# Shaping a minibinder to the surface of a dUTP diphosphatase

An exposed patch of strands and loops poses a problem of chemical matching. A binder must cover its nonpolar side chains while giving the charges and backbone groups between them partners as good as the water they lose. Here the patch belonged to dUTP diphosphatase from a Clostridiales bacterium, and the binder was a 65-residue miniprotein.

Target sequence: MRKFEVVKNEFLKYGVDPKDLKKPYRATKHAVCYDCFSPIDITIAPESTELVFINFKAYCNSDEGYILASTSGLGKKGIILANGIGIIESDYADNETNDGNIGFLLHNLNKTPYEVKAGDKIGQIFFFKFLTVDDDVESQTIRKGGFGSTDKK

Starting binder: MAIKFYSPNGSVVVTVYKAEDGKYYVALSPRNKNVPQEEFKRSYEESKKLKADLEELIKLLEEAQ

Here is the predicted structure of the unmutated complex.
């Protein structure tokens, strides 16, 4: 099952009304990606990074993940994802820390500020199926939290 | 050089800074503070107003040159 869902009320960011949120969608019939939108106005200072949450989580199957990517339009404006792409596993959804709230880590390459308006596209998402090596040893570790919760091993 | 104006609960900051082009700009930025959503909304709206006022002040000062 794959779907986008507004995060639980206690994990909403920016004090926005959930009814005003713009759900990710594919812009054209053959689009690969779902466009994602900022809930509020944010300024990204020159040569600086801001983490912008969209207030949606995404569900996918356990043999699937999704990628957070920038867009060509943002790239032309000098805005990139600081981490290149985000690779998100199926167990990010419903995590204890942020409920799976999707965040884009936007970096402004310009020497002047970049203004994000509420409703502006800040990135895109596509789903993928992944393969494992033939001698794979399945971990029994279960994710508990959000960002970087497994990085400390 | 930058001057920062924090909302009382610290959840929003307005920054006035000089960019490399020699001009002053105003940035409106949320901070990762655990505050009730209604308190964030109030701080955000007040900070948007402050940003607009600071931008008008910068414009007036630039026109006086």
């Amino acid at each position: 099952m794959r779907k986008f869902e507004v995060v639980k009320n206690e994990f909403l960011k920016y004090g926005v009304d959930p009814k005003d949120l713009k759900k990710p969608y594919r812009a054209t019939k053959h689009a690969v990606c779902y466009d994602c939108f900022s809930p509020i106005d944010i300024t990204i200072a020159p040569e600086s990074t801001e983490l912008v949450f969209i207030n949606f989580k995404a569900y996918c199957n356990s043999d699937e993940g999704y990628i957070l990517a920038s867009t060509s339009g943002l790239g032309k404006k000098g805005i990139i994802l600081a981490n290149g792409i985000g690779i998100i596993e199926s167990d990010y959804a419903d995590n204890e820390t942020n409920d799976g709230n999707i965040g884009f880590l936007l970096h402004n390459l310009n020497k002047t500020p970049y203004e994000v308006k509420a409703g502006d596209k800040i990135g895109q998402i596509f789903f993928f199926k992944f393969l494992t090596v033939d001698d794979d040893v399945e971990s029994q570790t279960i994710r508990k939290g959000g960002f970087g919760s497994t990085d400390k091993k | 050089m930058a001057i920062k104006f924090y909302s009382p609960n610290g959840s929003v900051v307005v920054t006035v800074y000089k960019a490399e082009d020699g001009k002053y700009y105003v940035a409106l930025s949320p901070r990762n503070k655990n505050v009730p959503q209604e308190e964030f909304k109030r701080s955000y709206e007040e900070s948007k107003k402050l940003k607009a006022d600071l931008e008008e002040l910068i414009k007036l000062l630039e026109e006086a040159q």

All structures and effects on binding were predicted by computer, not measured. Each design was made from the best one so far, called the template, and compared with it. Substitutions were always in the binder, and target residues are identified as such.

## Strands 2 and 3 and the turn between them

The first design changed Glu20 to Asn and Lys51 to Ser. Glu20, in the turn, formed a salt bridge with target Lys111 while lying near the like-charged target Glu47. Lys51, on the helix, paired with target Glu115. Relative to the template, the variant reduced predicted binding. It could not be placed reliably on the target. Neutral side chains cannot form salt bridges, a plausible cost, although neither substitution was tested alone.

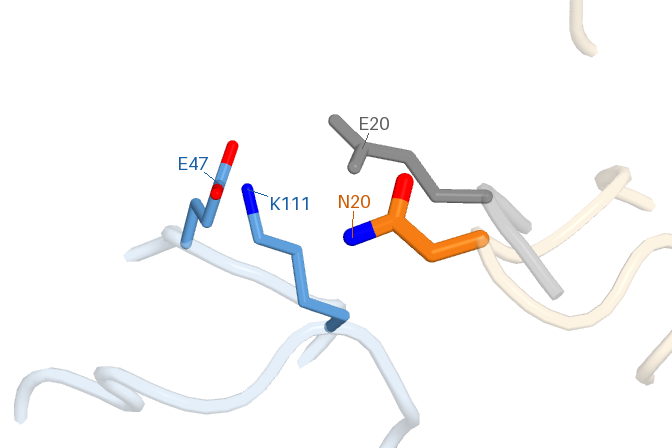
Glu20 to Asn, overlaid on the earlier pose near target Glu47 and Lys111, with the old side chain gray, the new one orange and target residues blue. These views use one predicted model apiece and draw its polar contacts as dashes; the description keeps to bonds found in a majority of the models.

The next design combined Asp21 to Asn with Tyr25 to Ile. Asp21 only brushed target Thr112, whereas Tyr25, on strand 3, lay against target Thr112 and Pro113. Set against the template, its modelled binding was inferior. Again no dependable pose emerged. Isoleucine may have been a poor replacement for a flat ring, but the lost charge at position 21 could also have mattered.

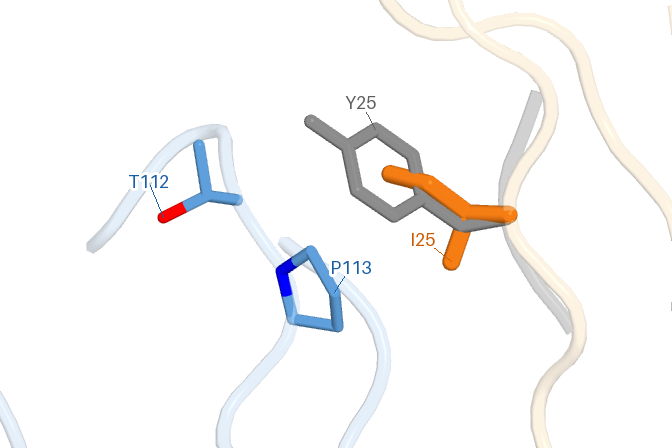
Tyr25 to Ile, with target Thr112 and Pro113.

Tyr25 to Asp was then paired with Ala27 to Tyr, replacing both that ring and a methyl group that rested on target Thr43. With the template as baseline, the pair lowered predicted affinity. The binding position was uncertain here too. A carboxylate beside the target's proline, or crowding at its threonine, could have been responsible.

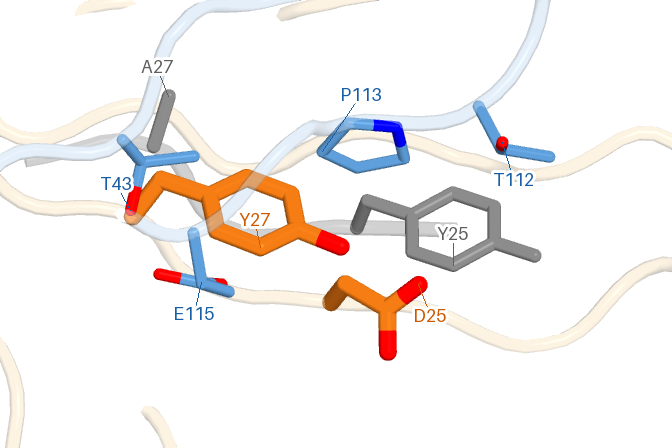
Ala27 to Tyr and Tyr25 to Asp, with target Thr43, Thr112, Pro113 and Glu115.

Tyr17 to Phe removed the hydroxyl from a strand 2 ring that contacted target Pro46 and Pro113. This greatly improved predicted binding, and the design became the template. Phe17 kept both prolines as partners, and Asp21 settled against target Thr112. Aromatic rings pair well with proline, and the hydroxyl may have been costly to bury there, though the contacts alone did not explain so large a gain.

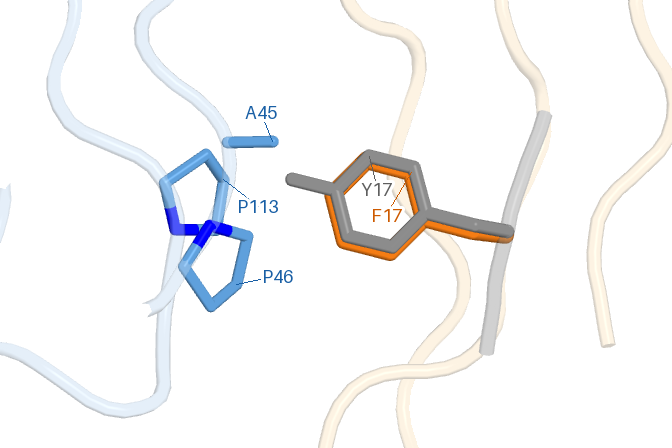
Tyr17 to Phe, with target Ala45, Pro46 and Pro113.

Tyr25 to Phe applied the same chemistry to the ring lying over target Thr112 and Pro113. Compared with the template, its computed binding was far inferior. Phe25 still met the proline, but both it and Asp21 lost contact with the threonine. The hydroxyl apparently helped this ring reach a more polar neighbor, so two tyrosines beside the same target proline had different requirements.

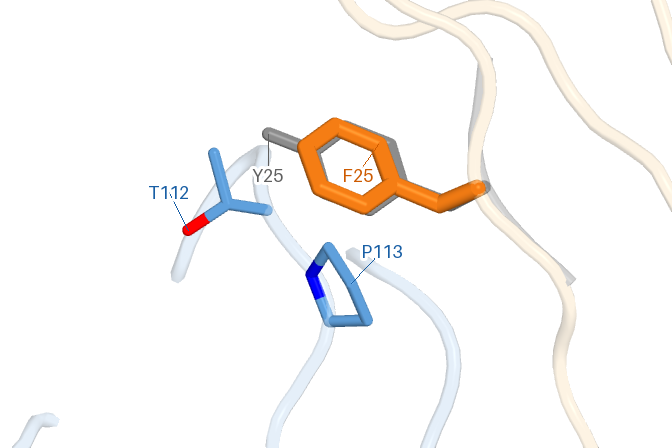
Tyr25 to Phe, with target Thr112 and Pro113.

## The end of strand 3 and the adjoining loop

Ala2 to Glu came together with Pro30 to Val. Ala2, on strand 1, had no persistent contact with the target, while Pro30 nestled against target Tyr14, Ile40 and Ile42. The pair raised predicted affinity above the template's, and both substitutions were carried forward. Glu2 stayed clear of the target, and Val30 touched the isoleucines but not the tyrosine. Valine suits both strands and nonpolar patches, but the contacts did not explain the gain, and neither substitution could be credited alone.

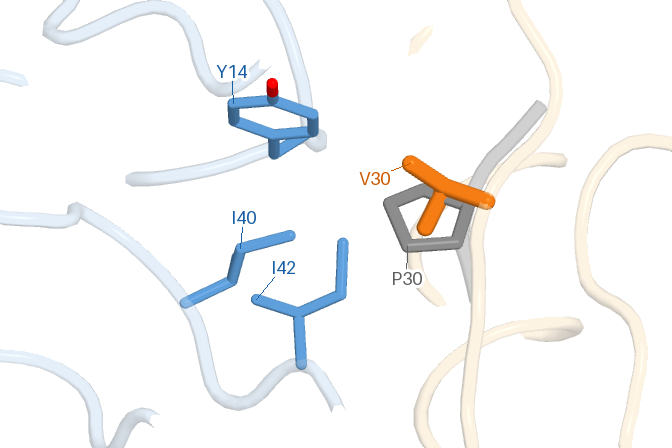
Pro30 to Val, with target Tyr14, Ile40 and Ile42.

Ser29 to Gln lengthened a strand 3 side chain that, in this template, only grazed target Thr43 and Glu50. It did essentially nothing to predicted binding, and serine was retained. Gln29 also skimmed target Ile42 and Ala45, while Asn32 lost its hydrogen bond to target Lys13. The extra reach seemed to supply no firm interaction.

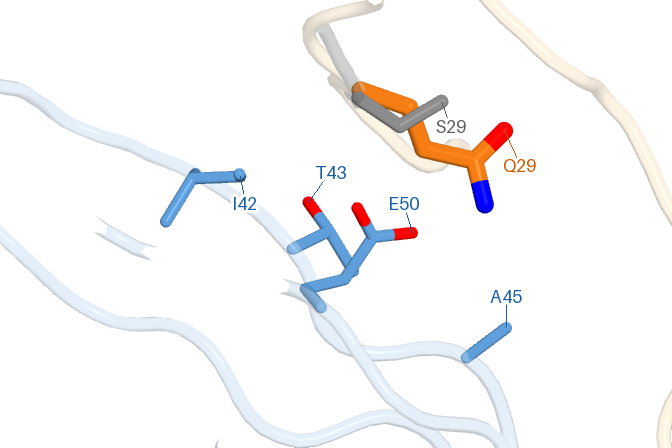
Ser29 to Gln, with target Ile42, Thr43, Ala45 and Glu50.

Lys33 to Pro altered a loop residue that had no lasting partner on the target. Against the template, its modelled binding was superior, and it became the new template. Pro33 lay against target Phe53, Val30 reached target Tyr14, and Asn34 replaced Asn32 in hydrogen bonding to target Lys13. Proline probably both stiffened the loop and offered a nonpolar face to the aromatic ring.

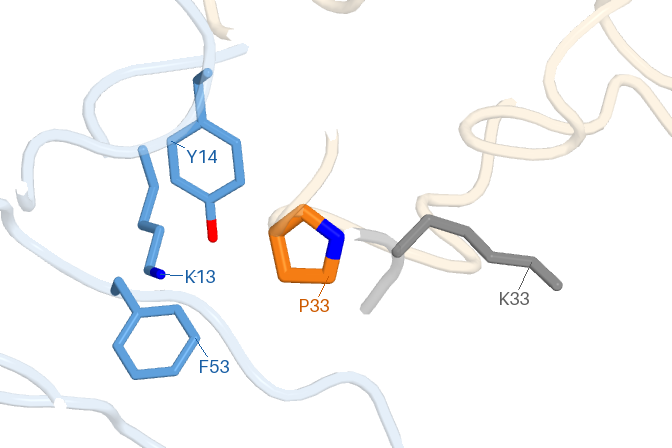
Lys33 to Pro, with the old binder overlaid on the new pose beside target Lys13, Tyr14 and Phe53.

## The helix, strand 3 and their connecting loop

On the helix, Tyr44 to Phe was combined with Glu46 to Leu. Tyr44 leaned on target Ile40 and hydrogen bonded to the backbone of target Asp41, whereas Glu46 had no regular partner. The pair lowered predicted affinity far below the template's. Neither new residue engaged the target consistently, and Ser29 lost the hydrogen bond it made to target Glu50 in this template. Removal of the anchoring hydroxyl was the likelier cause, although Leu46 could have contributed.

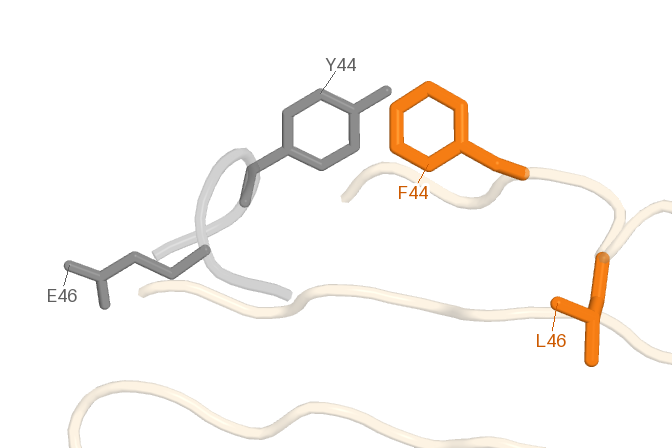
Tyr44 to Phe and Glu46 to Leu, with the old binder overlaid on the new pose and no target residue near enough to draw.

Val26 to Ser made a strand 3 residue smaller and polar where it had lightly touched target Thr43 and Glu115. The effect on predicted binding was negligible, and valine stayed. Ser26 made the same faint contacts, suggesting that this side chain contributed little to the interface.

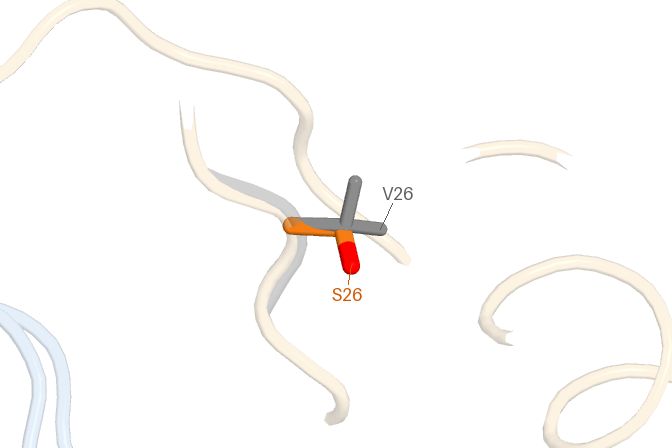
Val26 to Ser, with no target residue near enough to draw.

Val30 to Pro and Pro33 to Lys restored two starting residues, replacing those that contacted target Tyr14 and Ile42, and target Phe53, respectively. Set against the template, computed binding was inferior. Pro30 covered target Tyr14, Ile40 and Ile42, and Arg31 gained a salt bridge to target Glu50. However, the contact with target Phe53 disappeared, as did hydrogen bonds from Ser29 and Asn34. This agreed with the earlier benefit of Pro33 but left the role of Val30 unresolved.

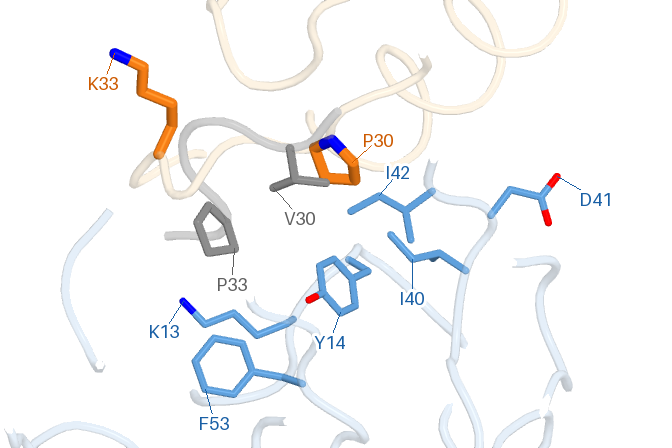
Val30 to Pro and Pro33 to Lys, with target Lys13, Tyr14, Ile40, Asp41, Ile42 and Phe53.

Pro33 to Gly exchanged the ring beside target Phe53 for the most flexible residue. With the template as baseline, it lowered predicted affinity. Gly33 made no sustained contact, presumably because it offered neither a side chain nor any restraint on the loop.

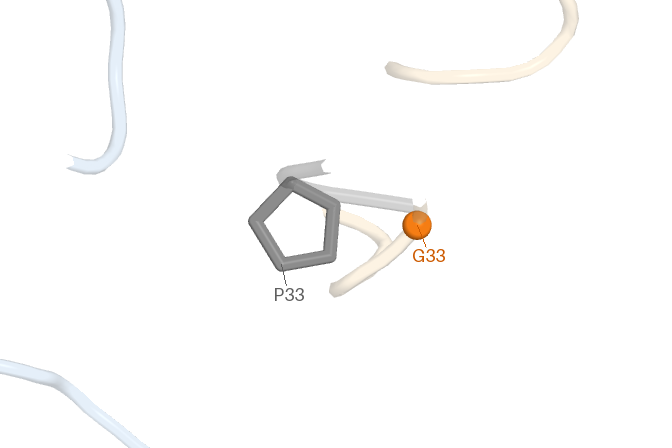
Pro33 to Gly, with the old binder overlaid on the new pose and no target residue near enough to draw.

Phe40 to Tyr added a hydroxyl to the helix ring that met target Tyr14. This sharply reduced predicted binding relative to the template. The rings remained in contact, but Val30 shifted from target Ile42 to Ile40, and Asn34 lost its hydrogen bond to target Lys13. The hydroxyl gained no hydrogen bond to the target and may have disturbed a closely fitted cluster.

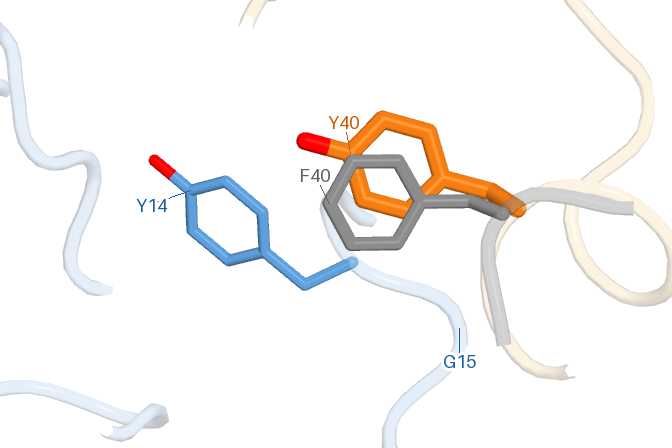
Phe40 to Tyr, with target Tyr14 and Gly15.

## Side chains bordering the paired strands and loops

Ala19 to Lys placed a long, positive side chain on strand 2, where alanine just reached target Lys111 and Thr112. Its modelled binding was far inferior to the template's. Lys19 only brushed the target lysine, Glu20 no longer rested against that residue, and Asp21 left target Thr112. Added bulk, perhaps compounded by charge repulsion, seemed to have displaced the turn.

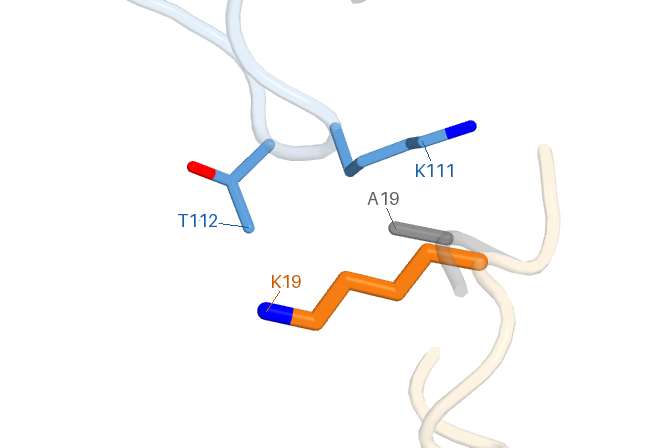
Ala19 to Lys, with target Lys111 and Thr112.

Leu28 to Lys changed the strand 3 residue whose backbone hydrogen bonded to target Thr43. Predicted affinity fell below the template's. The strand pairing survived, and Lys28 added a hydrogen bond to the backbone of target Asp41. However, Lys48 lost its salt bridge to that aspartate, and Ser29 its hydrogen bond to target Glu50. The new lysine may have competed with the existing one.

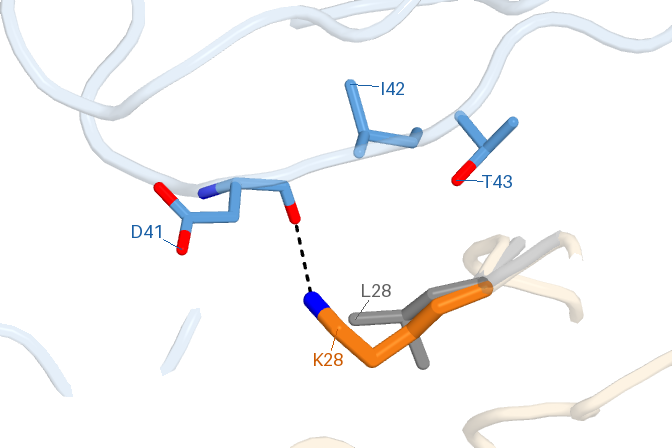
Leu28 to Lys, with target Asp41, Ile42 and Thr43.

Pro33 to Leu was paired with Lys41 to Asn. The proline contacted target Phe53, while the lysine, on the helix, grazed target Tyr14 and Gly15. Together they reduced predicted binding relative to the template. Asn41 hydrogen bonded to the backbone of target Gly15, but Gln37 lost contact with target Leu12. Leu33 did not engage target Phe53, which Asn32 touched instead. Nonpolar character alone seemed unable to replace proline's shape, though Asn41 could have shared in the loss.

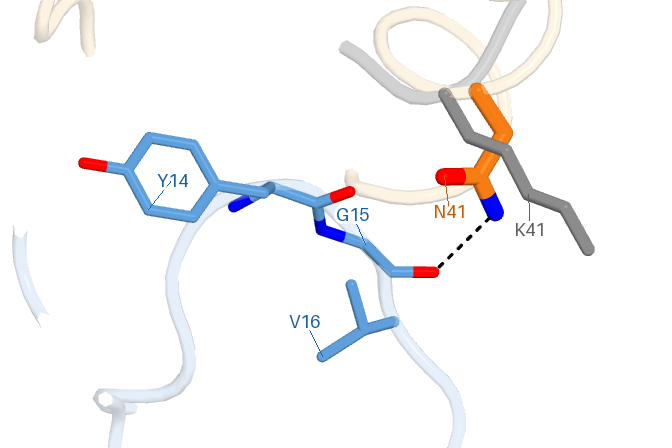
Lys41 to Asn, with target Tyr14, Gly15 and Val16.

Ala19 to Asp and Asn34 to Asp introduced negative charges near target lysines. Ala19 lightly touched target Lys111 and Thr112, and Asn34 hydrogen bonded to target Lys13. Compared with the template, computed binding was inferior. Asp34 formed a salt bridge with target Lys13, and Arg31 with target Glu50, but Asp19 made only faint contacts. Asp21 left target Thr112, and Val30 left target Ile42. Position 19 may have lacked room for either charged residue, although Asp34 was not tested separately.

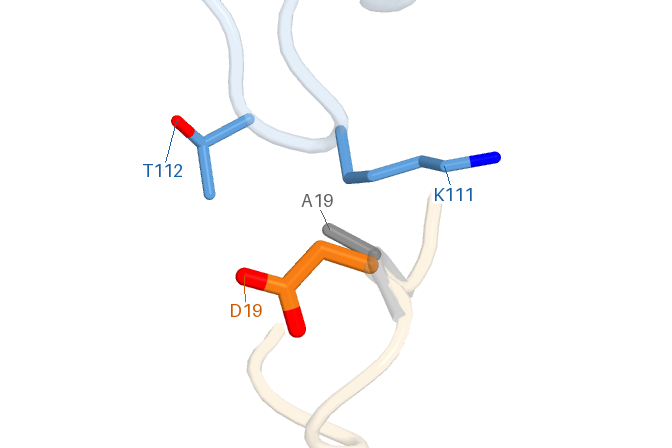
Ala19 to Asp, with target Lys111 and Thr112.

## What the predictions favored at this site

The best design carried Ala2 to Glu, Tyr17 to Phe, Pro30 to Val and Lys33 to Pro. It was predicted to bind far better than the starting binder, with a confidently modelled interface.

Final binder: MEIKFYSPNGSVVVTVFKAEDGKYYVALSVRNPNVPQEEFKRSYEESKKLKADLEELIKLLEEAQ

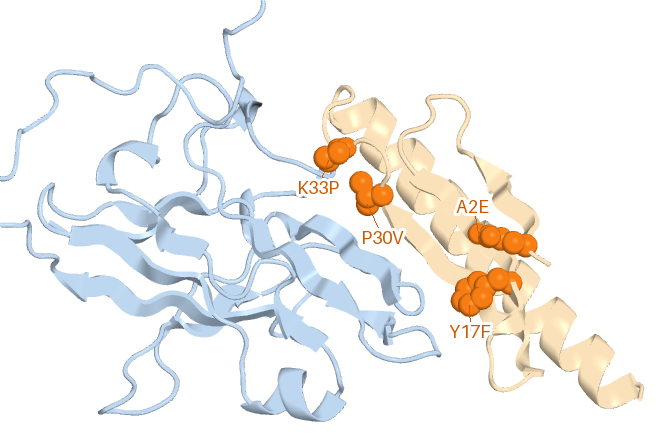
The final complex, with the target pale blue, the binder pale orange and side chains that differ from the start as orange spheres.

The predictions favored aromatic rings matched to their surroundings: Phe17 against target Pro46 and Pro113, Phe40 against target Tyr14, and Tyr25 against target Thr112 and Pro113. Tyr44 probably needed its hydroxyl for the backbone of target Asp41. A compact nonpolar residue at position 30 covered target Ile42, and proline was the preferred residue at position 33, beside target Phe53.

The favored design also kept the backbone pairing of Leu28 with target Thr43, and hydrogen bonds from Asn34 and Gln37 to the target's Lys13 and Asn9. Salt bridges joined Glu20, Lys48 and Lys51 to target Lys111, Asp41 and Glu115, respectively, although their individual worth was not established. Positions 26 and 29 tolerated the substitutions tried.

The predictions argued against a hydroxyl on the rings at 17 and 40, loss of the hydroxyl at 25, larger charged residues in place of Ala19, and lysine at 28. New hydrogen bonds or salt bridges brought no predicted gain in the designs where they came at the expense of the surrounding fit.